Interviewer: The target is the cyclophilin TM1367-like domain-containing protein from Candidatus Hadarchaeia.

Target sequence: MARKILLKFPDFEAEVELLEKDHPELCEAIRSALPLEAAIDVWKEEIYFEIPVQMKPRKPTTRTTAGDVSYWPDGPALCVFFGRSQPVGPVETFGVIRRGLENFRRLKAGDRVRVIES

Starting antibody Fv, numbered sequentially along each chain: VH: QVQLVQSGAEVRKPGASVTVSCKTSGYTFTSNSMVWVRQAPGQGLEWMGVIEPISDYSYFAQKFKGRVTLTRDTSTSTVFMELSSLRSDDTAIYYCARRAFIKVNGSYRTIFDFWGQGTLVTVSS VL: DIVMTQSPLSLPVTPGEAASISCRSSQSFVYFNGNNYLDWYLQKPGQSPQLLIYLVSNRYTGVPHRFSGSGSGTEFTLKISRVEAEDVGVYYCMQKGPPRTFGQGTKVEIK

Designer: All structures and binding outcomes here are computed, not measured.

Interviewer: What comes of mutating heavy-chain Tyr59 to Ile, with light-chain Phe29 to Leu and Gly34 to Leu?

Designer: The modelled interface deteriorates, so the starting design remains the template. Ile59, in CDR-H2, keeps the tyrosine's contact with target Asp74 and adds Pro73, while Leu34 reaches target Val42. However, heavy-chain Arg99 loses its hydrogen bond to the Asp74 backbone, which may outweigh those gains.

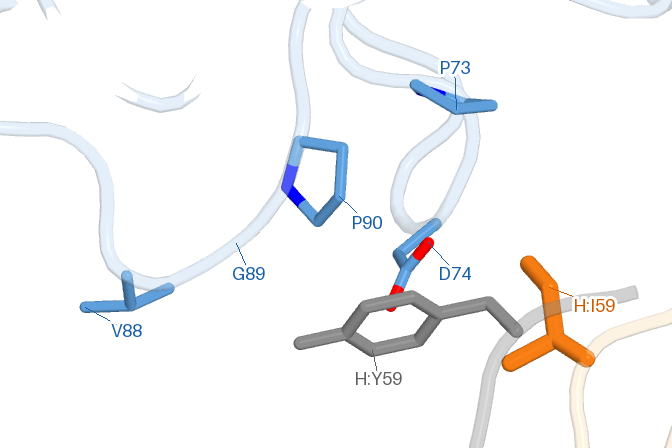
Heavy-chain Tyr59 to Ile near target Pro73 and Asp74, with the old side chain gray, the new orange and target residues blue. Here and below, any dashes link polar atoms that lie close in one sampled model; some don't hold up in repeat predictions, and the text doesn't count them.

Interviewer: And heavy-chain Phe101 to Ala, Asn105 to Thr and Tyr108 to Phe?

Designer: This is a far poorer predicted binder, with no reliable placement on the target. In the template's CDR-H3, Phe101 rests against target Ile51, Pro52, Gln54 and Pro76, and Tyr108 against Leu36 and Pro52. Alanine cannot cover that largely nonpolar patch, making it a plausible but unproven culprit.

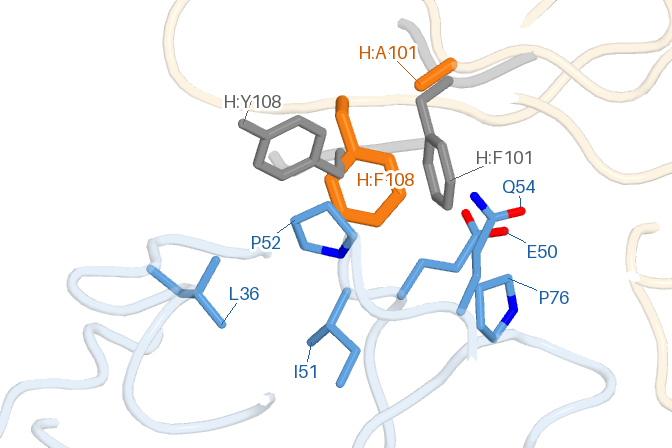
Heavy-chain Tyr108 to Phe and Phe101 to Ala, overlaid on the template's pose near target Leu36, Pro52 and Pro76.

Interviewer: What about heavy-chain Phe101 to Ala and Ser107 to Glu, plus light-chain Gly34 to Thr?

Designer: Predicted binding is greatly diminished, and the pose is again uncertain. Besides losing the phenylalanine ring, this step replaces a serine that touches target Ala38 and hydrogen-bonds to Arg112 and the Ala39 backbone. Glutamate could pair with arginine but may be too long here.

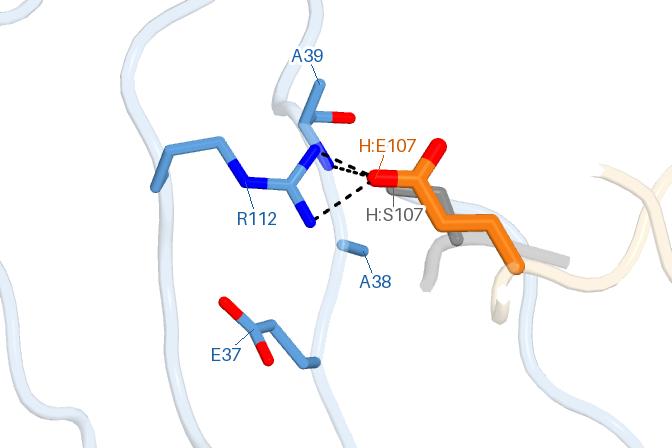
Heavy-chain Ser107 to Glu beside target Ala38, Ala39 and Arg112.

Interviewer: How about heavy-chain Asn105 to Asp, with light-chain Phe32 to Gly and Asn33 to Gly?

Designer: It outperforms in silico and becomes the template. The contacts don't explain why: position 105 keeps its backbone hydrogen bond to target Arg112, and neither CDR-L1 position touches the target consistently, before or after. A negative charge near Arg112 or a more flexible loop might help.

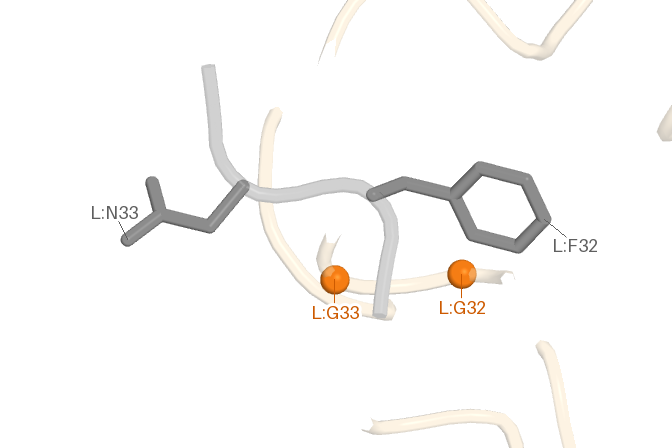
Light-chain Phe32 to Gly and Asn33 to Gly, with the old binder overlaid on the new pose and no target residue close enough to draw.

Interviewer: Next is heavy-chain Ser107 to Arg with light-chain Gly34 to Ala.

Designer: That is predicted to bind much worse, so the template stays. Arg107 lies against target Ala38 and Ala39 but loses the serine's hydrogen bonds, and its positive charge probably sits badly near target Arg112. Light-chain Tyr37 also leaves target Tyr48.

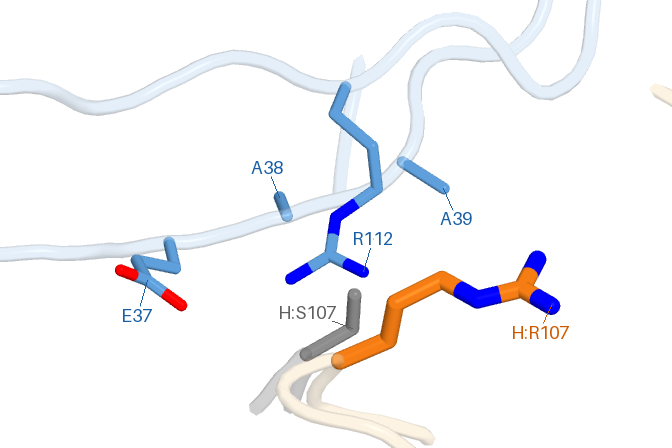
Heavy-chain Ser107 to Arg beside target Ala38, Ala39 and Arg112.

Interviewer: What happens with heavy-chain Ser33 to Leu, Ser55 to Lys and Tyr57 to Glu?

Designer: The modelled interface deteriorates sharply, leaving no dependable pose. In CDR-H2, Ser55 normally meets target Met55 and Lys56, while Tyr57 covers Lys56, Pro57 and Pro73. Lys55 may repel the target lysine, and glutamate lacks a ring to lay against the prolines.

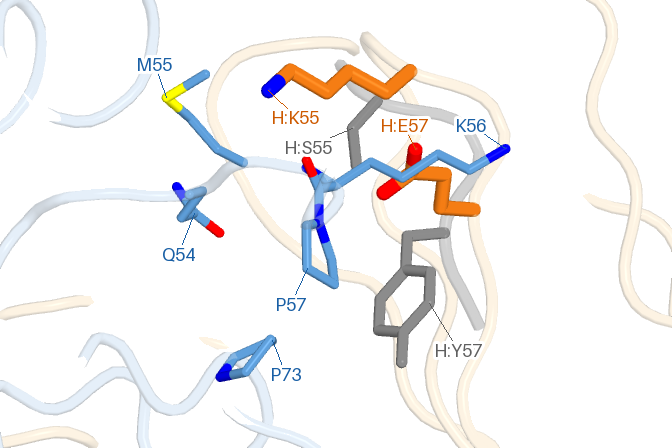
Heavy-chain Tyr57 to Glu and Ser55 to Lys, overlaid on the template's pose near target Lys56, Pro57 and Pro73.

Interviewer: And heavy-chain Ser31 to Asn, Asn32 to Phe and Ser107 to Asn?

Designer: It underperforms badly in silico, for reasons the contacts leave unclear. Asn31 retains the backbone hydrogen bond to target Gln54, Phe32 only grazes that residue, as before, and Asn107 preserves the serine's hydrogen bonds. All three side chains are larger, so crowding is possible.

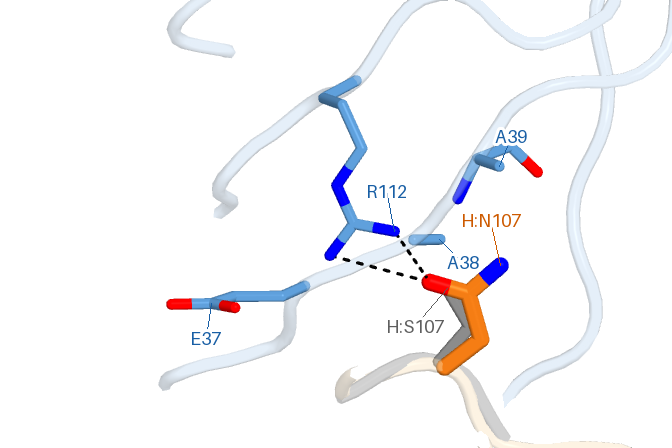
Heavy-chain Ser107 to Asn beside target Ala38, Ala39 and Arg112.

Interviewer: What does heavy-chain Glu52 to Tyr do alongside Ser107 to Arg?

Designer: The pair is predicted to diminish binding severely, and the antibody has no convincing placement. Glu52 sits against target Gln54, where a ring might not fit. But Arg107 has already appeared in a much poorer predicted binder, so I can't single out the tyrosine.

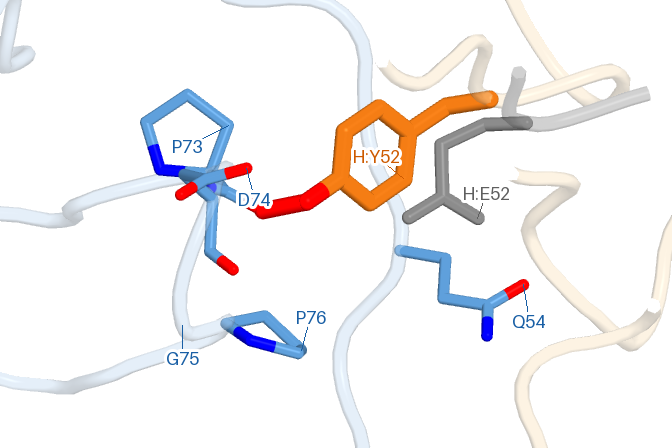
Heavy-chain Glu52 to Tyr near target Gln54, Pro73 and Asp74.

Interviewer: How do heavy-chain Arg109 to Lys and Phe112 to Ile fare?

Designer: They give a better predicted binder, and both enter the template. Arg109 hydrogen-bonds to the target's Ala39 backbone, whereas Lys109 merely brushes Glu50; position 112 has no lasting contact either way. Light-chain Val30 gains target Val88 and Tyr31 hydrogen-bonds to Glu46, although light-chain Tyr37 leaves Asp41 and Tyr48, and heavy-chain Phe101 leaves Ile51. The benefit may come indirectly, through resettled loops.

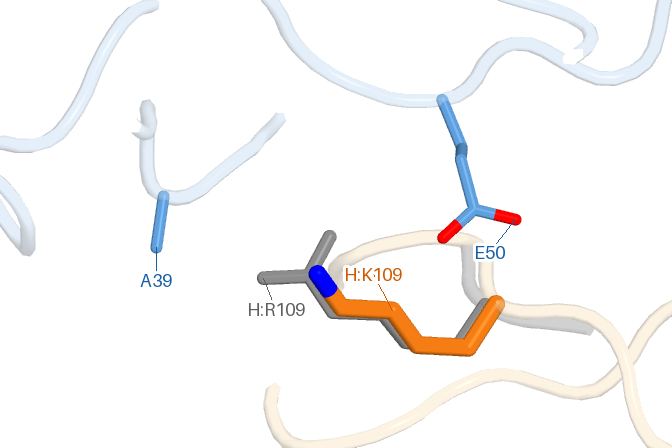
Heavy-chain Arg109 to Lys near target Ala39 and Glu50.

Interviewer: What about heavy-chain Tyr57 to Ser, with light-chain Phe29 to Tyr and Pro98 to Asp?

Designer: Predicted binding is far worse, with no trustworthy pose. Serine is probably too small to span target Lys56, Pro57 and Pro73. In CDR-L3, Pro98 rests on target Trp72, a surface that should suit a nonpolar ring better than a carboxylate.

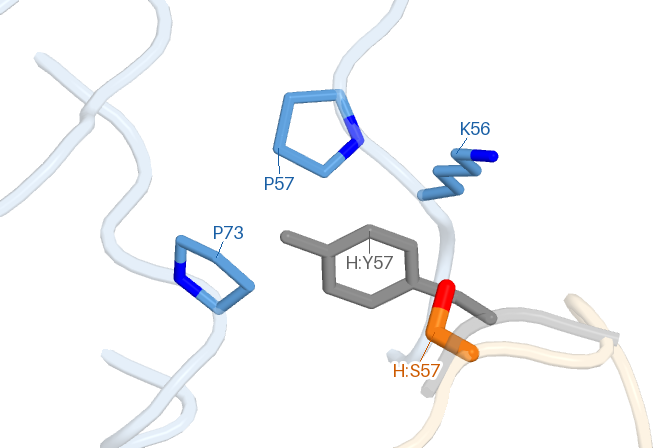
Heavy-chain Tyr57 to Ser beside target Lys56, Pro57 and Pro73.

Interviewer: And heavy-chain Tyr57 to Asn and Arg99 to Lys, with light-chain Arg100 to Ser?

Designer: This variant underperforms heavily in silico, and its placement is unresolved. Both arginines hydrogen-bond to the backbone of target Asp74 in the template, and light-chain Arg100 also forms a salt bridge with it. Serine cannot supply that charge, and the Tyr57 ring is gone too, so either loss could matter.

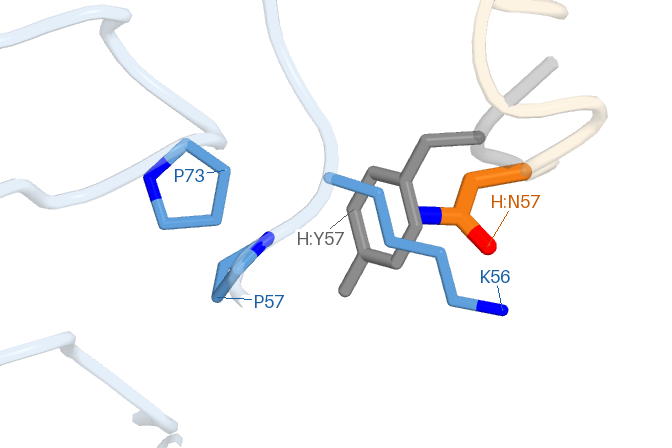
Heavy-chain Tyr57 to Asn beside target Lys56, Pro57 and Pro73.

Interviewer: Take heavy-chain Ser33 to Arg and Tyr108 to Arg, with light-chain Tyr37 to Val.

Designer: The result is a much poorer predicted binder, without a credible pose. Arg108 brings charge to the nonpolar target Leu36 and Pro52, and valine cannot reproduce Tyr37's hydrogen bond to target Glu50. Arg33 may also crowd target Gln54.

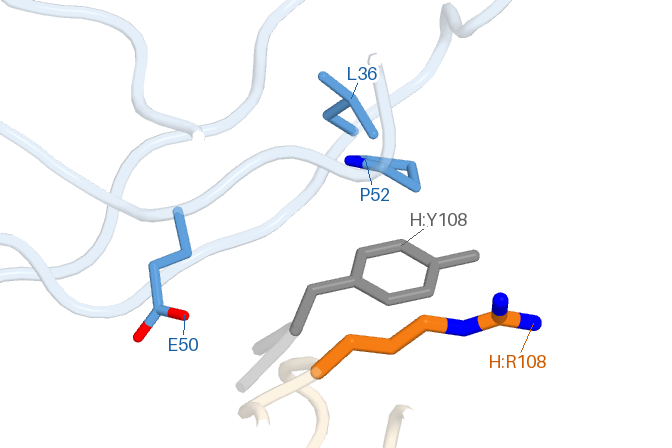
Heavy-chain Tyr108 to Arg, overlaid on the template's pose near target Leu36, Glu50 and Pro52.

Interviewer: What follows from heavy-chain Ser33 to Ala and Tyr108 to Trp, with light-chain Tyr60 to Phe?

Designer: The modelled interface improves, and all three carry forward. Trp108 keeps an aromatic face on target Pro52 but gives up Leu36. Ala33 still just skims target Gln54, and Phe60 has no stable contact. Elsewhere, heavy-chain Tyr57 and Arg99 gain hydrogen bonds to target Asp74 and Gln54, respectively. Light-chain Tyr37 switches its hydrogen bond from target Glu50 to Asp41, and Tyr31 leaves Glu46. This rearrangement may explain the gain, but no single mutation can take the credit.

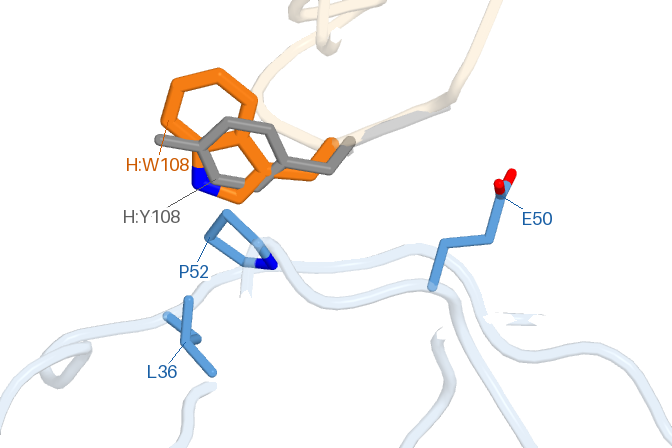
Heavy-chain Tyr108 to Trp near target Leu36, Glu50 and Pro52.

Interviewer: And light-chain Val30 to Ile, Tyr31 to Leu and Gly32 to Tyr?

Designer: Predicted binding is about the same, so the template stands. Ile30 reaches target Trp43, and Leu31 keeps the contact with Tyr48 while adding Trp72 and a backbone hydrogen bond to Tyr48. Position 32 retains its own backbone bond to Tyr48. This stretch seems tolerant, but extra contacts bring no clear advantage.

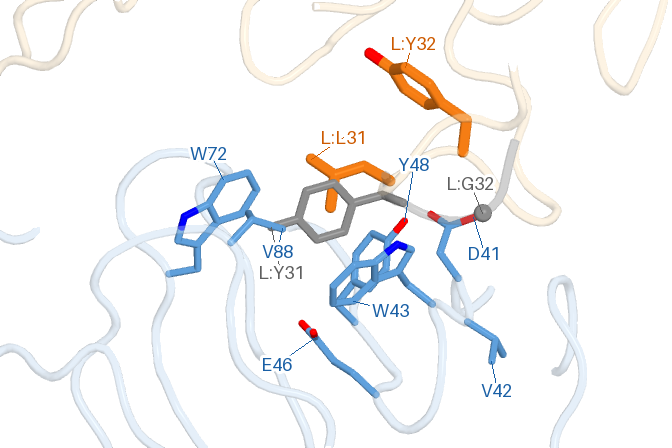
Light-chain Tyr31 to Leu and Gly32 to Tyr near target Trp43, Tyr48 and Trp72.

Interviewer: Which design comes out best overall?

Designer: The current template, which has a confident modelled interface and is predicted to bind far better than the start. It carries heavy-chain Ser33 to Ala, Asn105 to Asp, Tyr108 to Trp, Arg109 to Lys and Phe112 to Ile, plus light-chain Phe32 to Gly, Asn33 to Gly and Tyr60 to Phe.

Final sequence: VH: QVQLVQSGAEVRKPGASVTVSCKTSGYTFTSNAMVWVRQAPGQGLEWMGVIEPISDYSYFAQKFKGRVTLTRDTSTSTVFMELSSLRSDDTAIYYCARRAFIKVDGSWKTIIDFWGQGTLVTVSS VL: DIVMTQSPLSLPVTPGEAASISCRSSQSFVYGGGNNYLDWYLQKPGQSPQLLIYLVSNRFTGVPHRFSGSGSGTEFTLKISRVEAEDVGVYYCMQKGPPRTFGQGTKVEIK

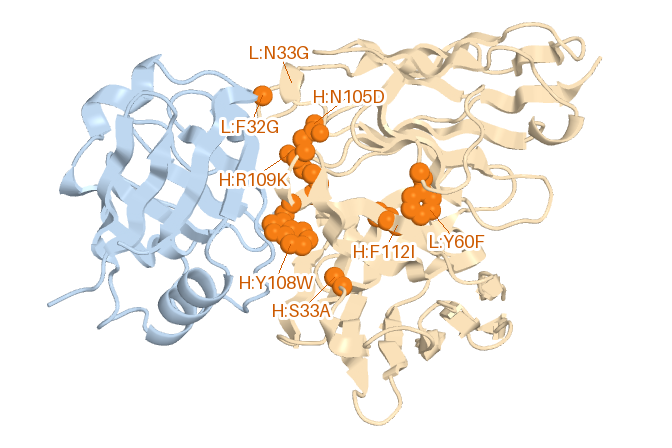
The final complex, with the target pale blue, the binder pale orange and side chains that differ from the start as orange spheres.

Interviewer: So what does this target want from a binder?

Designer: The predictions favor aromatic rings over its prolines: heavy-chain Tyr57 on target Pro57 and Pro73, Phe101 on Pro52 and Pro76, and Trp108 on Pro52. They also favor small, polar heavy-chain Ser107 by target Ala39 and Arg112, and light-chain Pro98 against target Trp72.

Hydrogen-bonding partners complete the modelled interface. Target Asp74 takes heavy-chain Tyr57 and Tyr59 and light-chain Arg100; Gln54 takes heavy-chain Arg99 and the Ser31 backbone; Glu50 takes heavy-chain Thr110; and Asp41 takes light-chain Asn35 and Tyr37.

The predictions argue against swapping those heavy-chain rings for small or charged side chains, enlarging heavy-chain positions 33 or 107, or removing the arginines near target Asp74 and Gln54. Since mutations always come in groups here, each preference remains an inference.